Antibody Fv mutations against a PadR domain protein

The target was the transcription regulator PadR N-terminal domain-containing protein from Bacillales.

Target sequence: MGNSKNEHSKDKVYVCSASAPKNLLIPCVLLLLRRMSNYGYQIVHDLVEFGFSSIDPGYVYRILRQLESEKFVQSRWEVSSGGPPKRMYSITDVGNEYLDTWSQALEKYQYTLKRFFSMYERLLFSSTENKK

Starting Fv, numbered sequentially along each chain: VH: EVQLQESGPSLVKPSQTLSLTCSVTGDSLYYNRFSWIRKFPGNKLEYMGYIRFDDGTFYHPSLKSRISITRDTSKNQYYLQLNSVTTEDTATYYCASLYVRVWGAGTTVTVSS VL: DIVLTQSPATLSVTPGDSVSLSCRASQSINSVLHWYQQKSHESPRLLIKYTRLRVSGIPSRFSGSGSGTDFTLSINSVETEDFGMYFCQQFFLQPPTFGGGTKLEIK

Predicted starting complex, target first:
């Protein structure tokens, strides 16, 4: 039974840098698809709405393929008269349920982050405060 | 396993403020959005608004000038305040948890002189 | 606001009949539509979420279908405990809105 985690041997950068977890793209992709079905290239473009500093399009397409294999997303090819076929992605009903699970988890993270910055700022400035 | 229970007066006079309390057990207020919904005589339902864990609120535009939804995390309670009521505010008032989609039993409020 | 129009307003049926309840949205709500049951003197109970996902514990005779603007709740072989009010609700855009309801009553 192979139990090496697929793909994460390729991401040594995470070990060496303080960067946001890439799994935050999953709920953002699902949310964009709840708003409207769309093409992969447009989803990559629209992800800038969430303030990510850079977005690897290949990683987004990998996320879309993973979401589709798990039935959270479905797709179909659309033929256009003026260019190559494009793949249209849509959120599924179970995908909408999964997004709600993410929304609840992200609210917990928001609370945790609020507490983190409250403590960080207090400690940063506490050495300038009057000490008992 | 969220349980919600509304409480407050059953009779309010016109022009007064309606104040209701929702007591929550089972889950933490931190992880859910809690909302107020009312059912008028004649079975019409109206979504009044909700409050988030960070105290951000949404209010139905028709109510925005006179509604306030607040919470007290130490008591696991959240509150509805509706100012300047009229007889048209007579309804059964429910609190509900959005993500669990569980509703309280409801409390009937009559606005009458 | 997104208007949900439920029809018919009342369905009178005999236990064992199969029925379909309609909910039509004034604009596309991308399948973000939920169905509730409310019996007399009870709070609403969620039956179906996101058009077709049956909530745990809801009998399999309840099913949902539709997309875009047209949605249906189906009850195969109505049982006596199924009589009551049925509401659809959208959570696609603010403000969330409800349909006017369909009353399912014994013939």
């Amino acid at each position: 039974m192979g139990n090496s985690k697929n793909e994460h041997s390729k991401d040594k950068v995470y070990v060496c840098s303080a960067s946001a977890p890439k799994n935050l793209l999953i709920p953002c992709v699902l949310l964009l698809l709840r708003r409207m079905s769309n093409y992969g290239y447009q989803i990559v473009h629209d992800l800038v709405e969430f303030g990510f500093s850079s977005i690897d399009p290949g990683y987004v397409y990998r996320i879309l393929r993973q979401l589709e294999s798990e039935k959270f997303v479905q797709s179909r090819w659309e033929v256009s008269s003026g260019g190559p076929p494009k793949r249209m992605y849509s959120i599924t009903d179970v995908g909408n349920e999964y997004l709600d699970t993410w929304s609840q988890a992200l609210e917990k993270y928001q609370y945790t982050l609020k507490r983190f910055f409250s403590m960080y700022e207090r400690l940063l400035f506490s050495s300038t405060e009057n000490k008992k | 396993e969220v349980q919600l229970q509304e409480s407050g007066p059953s009779l309010v006079k016109p022009s007064q403020t309606l104040s209701l309390t929702c007591s929550v057990t089972g889950d933490s207020l931190y992880y859910n959005r809690f909302s107020w919904i009312r059912k008028f005589p004649g079975n019409k339902l109206e979504y009044m608004g909700y409050i988030r864990f960070d105290d951000g609120t949404f209010y139905h535009p028709s109510l925005k000038s006179r509604i306030s939804i607040t919470r007290d995390t130490s008591k696991n309670q959240y509150y509805l305040q509706l100012n300047s009521v009229t007889t048209e505010d007579t309804a059964t008032y429910y609190c509900a948890s959005l993500y669990v989609r569980v509703w309280g039993a409801g409390t009937t409020v009559t606005v009458s002189s | 606001d997104i208007v949900l129009t439920q029809s018919p307003a009342t369905l009178s049926v005999t236990p064992g009949d199969s029925v379909s309840l309609s909910c039509r949205a004034s604009q596309s709500i991308n399948s973000v539509l939920h169905w509730y049951q409310q019996k007399s003197h009870e709070s609403p109970r969620l039956l179906i979420k996101y058009t077709r996902l049956r909530v745990s514990g809801i009998p399999s005779r309840f099913s949902g279908s539709g997309s875009g603007t047209d949605f249906t709740l189906s009850i195969n072989s109505v049982e006596t405990e199924d009589f009551g009010m049925y509401f659809c609700q959208q959570f696609f855009l603010q403000p969330p809105t409800f349909g006017g309801g369909t009353k399912l009553e014994i013939k």

All structures and binding outcomes here were predicted, with no experimental measurement behind them.

Candidate 1, heavy-chain Y31->S/F53->L, ranked higher than the starting design. Y31 had rested against target K108, whereas serine only grazed target Q104. F53 had lain against target Q110 and Y111; leucine kept Y111, reached E107 and K108, and hydrogen-bonded to E107 through its backbone. Heavy-chain L29 and N32 gained hydrogen bonds too, so the smaller side chains may have let both loops settle against the helix. This became the baseline.

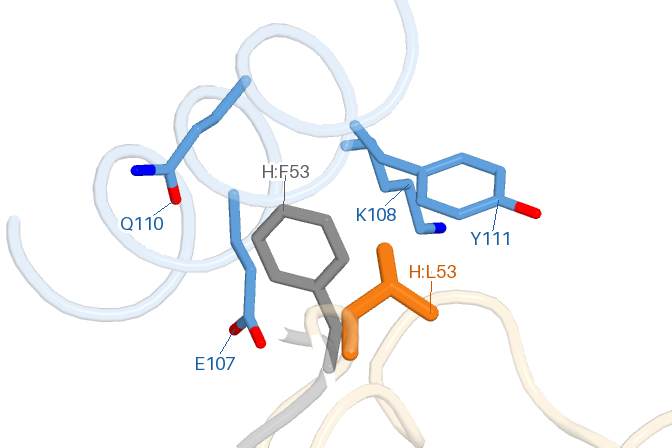
Heavy-chain F53->L beside target E107, K108, Q110 and Y111, with the old side chain gray, the new one orange and target residues blue. The close-ups each come from a single predicted structure, whose polar contacts are dashed; the text follows the consensus of the predictions, so the two can differ.

Candidate 2 paired heavy-chain R33->W with light-chain L53->R and came out far behind in the prediction. Tryptophan gave up the salt bridge from R33 to target E107 and scarcely reached that residue. The new light-chain arginine formed a salt bridge with target E97 but lost leucine's contact with target D93. The new charge pair apparently could not repay those losses.

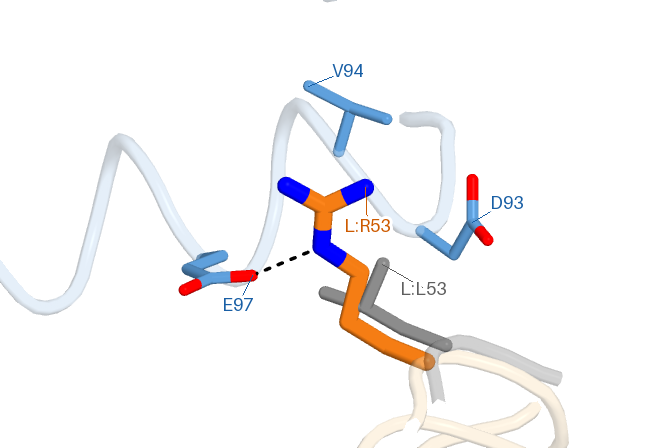
Light-chain L53->R with target D93, V94 and E97.

Candidate 3, light-chain S31->N/R52->S, was predicted to be helpful. S31 had made no stable contact, and R52 had merely leaned on target D93. Both replacements hydrogen-bonded to D93, suggesting that short polar groups suited this carboxylate. Light-chain N30 also gained a backbone hydrogen bond to target N96, while light-chain Y50 traded target R34 for E97. Both mutations entered the baseline.

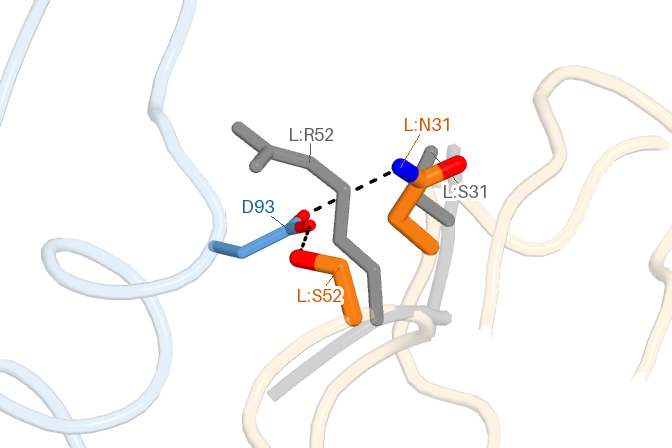
Light-chain S31->N/R52->S around target D93.

Candidate 4, heavy-chain R33->K with light-chain K49->R, ranked far lower. The original residues had formed salt bridges with target E107 and E97, respectively. Although both swaps preserved charge, the complex could not be modelled reliably, so no new contacts were available to explain the drop.

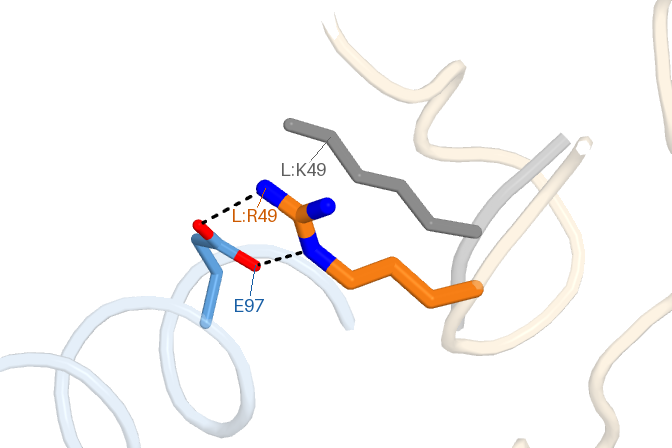
Light-chain K49->R with target E97.

Heavy-chain L53->Q/Y99->I, candidate 5, was predicted to be very harmful. Glutamine retained the backbone hydrogen bond to target E107 but lost leucine's packing against E107, K108 and Y111. Y99 had contacted target D100 and Q104 and hydrogen-bonded to S103; isoleucine only brushed Q104. Thinner packing at both sites probably contributed.

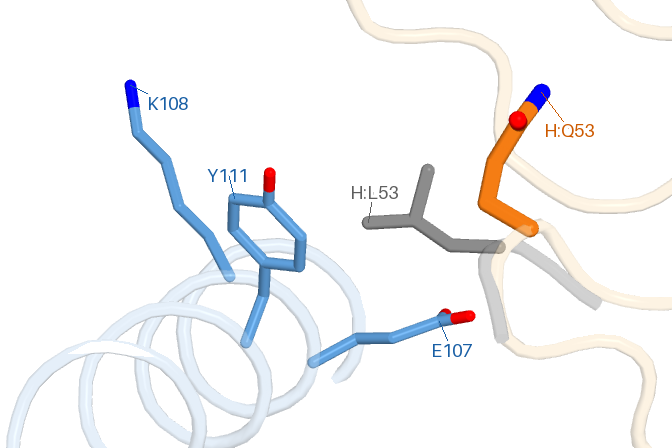
Heavy-chain L53->Q with target E107, K108 and Y111.

Candidate 6 combined heavy-chain L53->Y with light-chain T51->H and ranked lower. Tyrosine covered the same target residues as leucine but, like the original phenylalanine, lacked the backbone hydrogen bond to target E107. Perhaps a ring held the loop too far out. Histidine turned threonine's faint contact with target D93 into a hydrogen bond, while light-chain N31 lost its own bond there.

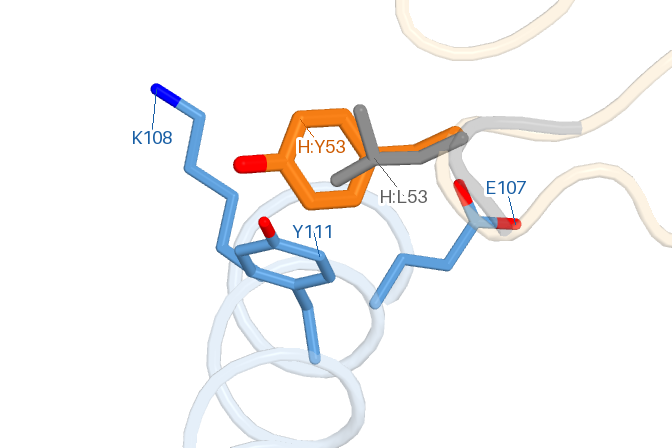
Heavy-chain L53->Y with target E107, K108 and Y111.

With heavy-chain Y99->D and light-chain L53->M, candidate 7 fell far behind in the prediction. Methionine preserved leucine's contacts with target D93, V94 and E97. Aspartate kept target Q104 but lost D100 and the hydrogen bond to S103. A short acid near target D100 and E107 seemed the likelier problem, though it was not tested alone.

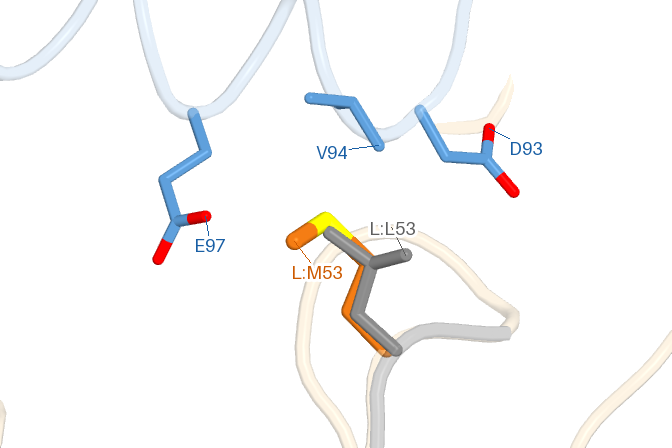
Light-chain L53->M with target D93, V94 and E97.

Candidate 8, light-chain N31->S/F92->V, ranked about level with the baseline and was not kept. Serine dropped the hydrogen bond to target D93, and valine lost phenylalanine's contact with target R34. New packing by light-chain N30 and heavy-chain N32 may have compensated, or the lost contacts may have mattered little.

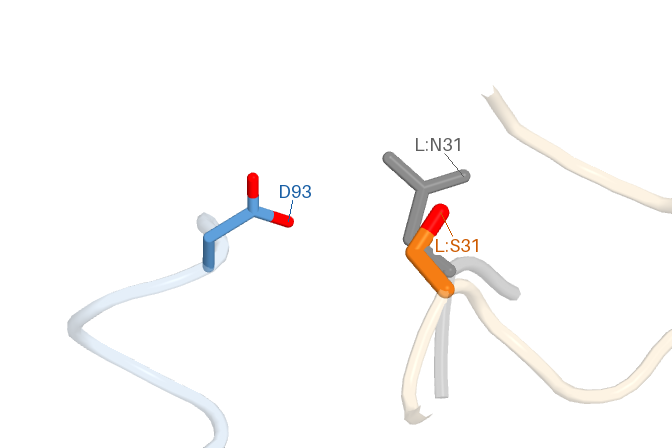
Light-chain N31->S with target D93.

Candidate 9 carried heavy-chain Y30->W and light-chain Y50->T and was predicted to be harmful. Y30 had only skimmed target Q104, and tryptophan found no lasting contact. Threonine stayed against target D93 and N96 but hydrogen-bonded to E97, whereas Y50 had bonded to target D100. Tyrosine's longer reach and broad ring plausibly served this site better.

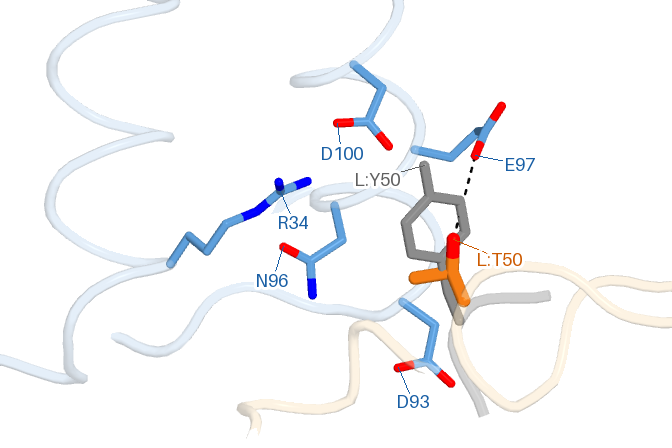
Light-chain Y50->T with target R34, D93, N96, E97 and D100.

Light-chain V32->L/K49->N put candidate 10 behind in the prediction. Leucine lay against target R34 as valine had, although light-chain F92 lost its contact there. Asparagine, shorter than lysine and neutral, could not maintain the salt bridge to target E97, which was a likely cost.

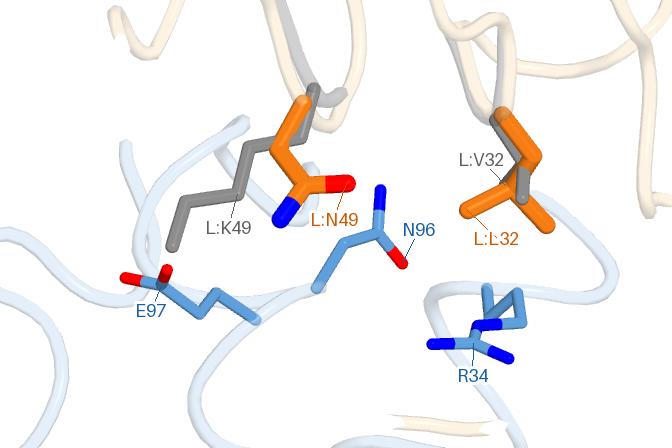
Light-chain V32->L/K49->N with target R34, N96 and E97.

Candidate 11, heavy-chain D54->S/L98->F, came out ahead in the prediction. D54 had hovered at the edge of target E107 and K114, whereas serine nestled against target Y111. Heavy-chain D55 gained a salt bridge to target K114, and heavy-chain Y99 a hydrogen bond to target E107. Removing a negative charge near E107 may have eased the approach. Position 98 made no consistent target contact with either side chain, but an indirect effect remained possible. Both mutations joined the baseline.

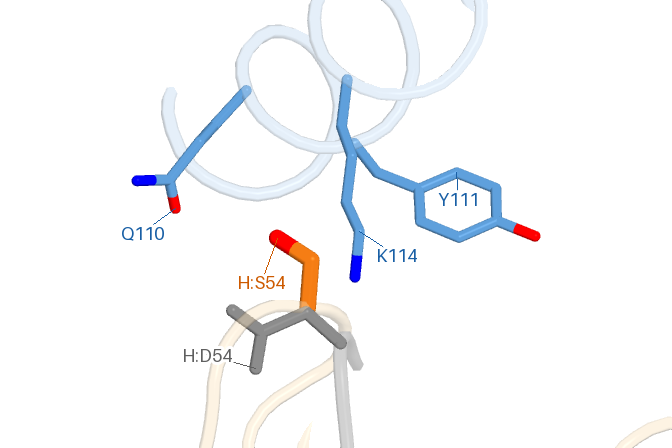
Heavy-chain D54->S with target Q110, Y111 and K114.

Candidate 12, heavy-chain L29->V/N32->L, was predicted to be harmless but no real gain, leaving the baseline unchanged. Position 29 stayed off the target. Leucine at 32 lost asparagine's hydrogen bond to the target Q104 backbone and its contact with target K108. Renewed contacts between light-chain Y50 and target R34 may have offset this.

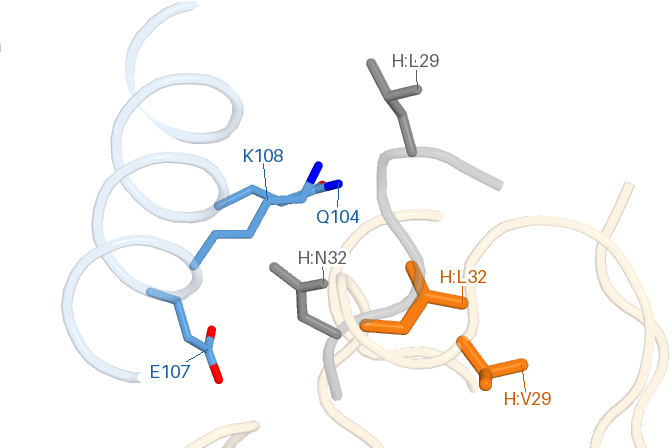
Heavy-chain L29->V/N32->L with target Q104, E107 and K108.

Candidate 13, heavy-chain L29->V/L53->Q, ranked lower. Valine again made no stable contact. Glutamine held on to target E107 but lost K108 and Y111, and heavy-chain Y99 lost its hold on target S103 and Q104. Since L29->V had been tolerated in candidate 12, the polar side chain at 53 was the more probable cause.

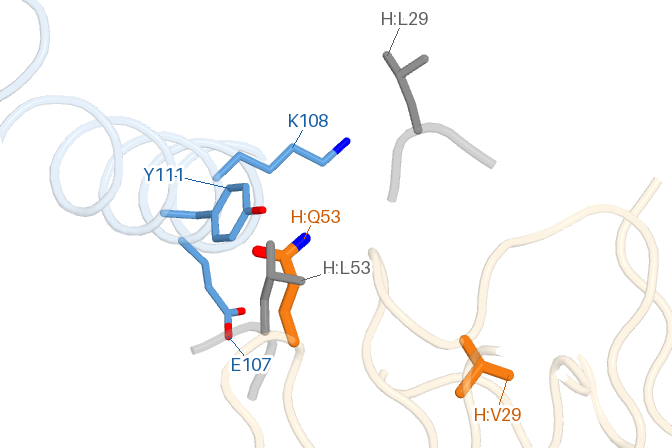
Heavy-chain L29->V/L53->Q with target E107, K108 and Y111.

Candidate 14 joined heavy-chain S54->L to light-chain T51->S and ranked far below the baseline. Leucine contacted target Q110 and K114 instead of Y111, while the light-chain serine lost a marginal contact with target D93. The Fv shifted on the target, breaking the links from heavy-chain D55 and Y99 to target K114 and E107, respectively. Extra bulk at 54 may have forced that movement.

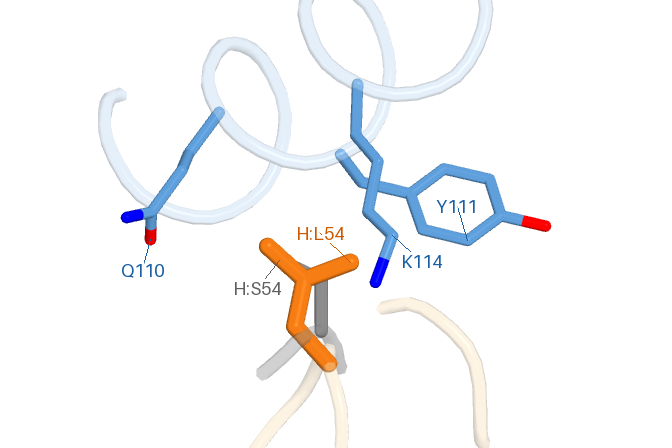
Heavy-chain S54->L with target Q110, Y111 and K114.

In candidate 15, heavy-chain Y99->F with light-chain K49->H was predicted to be harmful. Lacking the hydroxyl, phenylalanine lost the hydrogen bonds to target S103 and E107 and rested on D100 instead. Histidine replaced lysine's salt bridge to target E97 with a hydrogen bond and packing. Either change could have accounted for the decline.

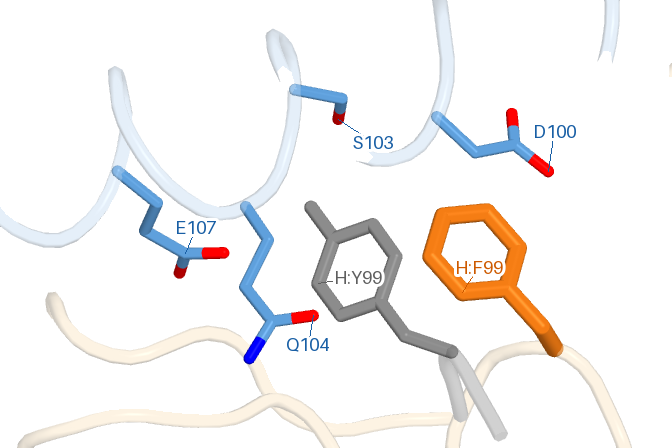
Heavy-chain Y99->F with target D100, S103, Q104 and E107.

Candidate 16, heavy-chain L29->V/L53->E, came out behind in the prediction. Position 29 remained out of contact. Like glutamine, glutamate kept target E107 but lost K108 and Y111, and the salt bridge from heavy-chain D55 to target K114 also disappeared. This fitted a preference for nonpolar packing at 53, possibly compounded by repulsion from target E107.

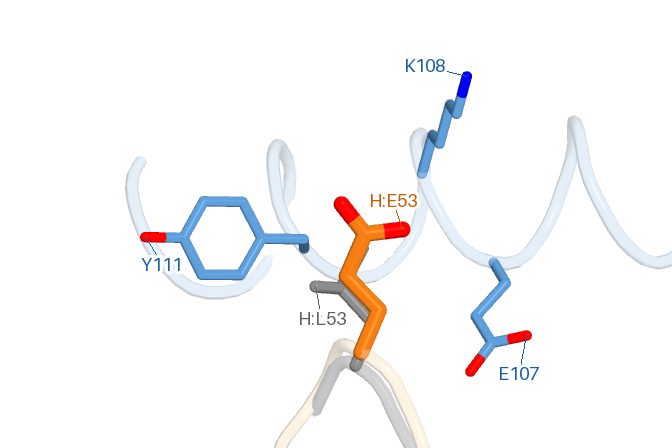
Heavy-chain L53->E with target E107, K108 and Y111.

The best design was candidate 11, which ranked far higher than the start and had a confidently predicted interface. It carried heavy-chain Y31->S/F53->L/D54->S/L98->F and light-chain S31->N/R52->S.

Final Fv: VH: EVQLQESGPSLVKPSQTLSLTCSVTGDSLYSNRFSWIRKFPGNKLEYMGYIRLSDGTFYHPSLKSRISITRDTSKNQYYLQLNSVTTEDTATYYCASFYVRVWGAGTTVTVSS VL: DIVLTQSPATLSVTPGDSVSLSCRASQSINNVLHWYQQKSHESPRLLIKYTSLRVSGIPSRFSGSGSGTDFTLSINSVETEDFGMYFCQQFFLQPPTFGGGTKLEIK

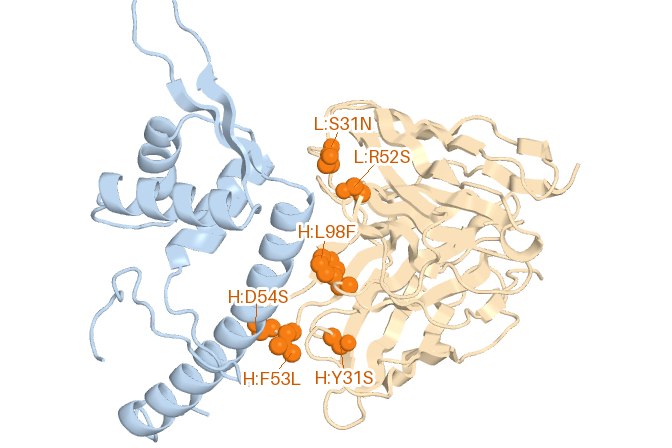
The final complex, with the target pale blue, the binder pale orange and side chains that differ from the start as orange spheres.

On the heavy chain, the predictions favored a close fit along the target helix from S103 to K114. That meant leucine at 53 against target Y111 and the stems of E107 and K108, with a small neutral residue at 54. Around these sat heavy-chain R33 paired with target E107, heavy-chain D55 paired with target K114, and a tyrosine at 99 offering both a ring and a hydroxyl.

On the light chain, they favored complementing the acidic target patch of D93, E97 and D100: lysine at 49 for E97, tyrosine at 50 for D100, and short polar residues at 31 and 52 near D93, although asparagine at 31 appeared replaceable. Because mutations came in pairs, these individual preferences remained inferences. The predictions argued against aromatic or polar residues at heavy-chain 53, bulk at heavy-chain 54, and replacing heavy-chain R33, heavy-chain Y99 or light-chain K49, even with chemically similar side chains.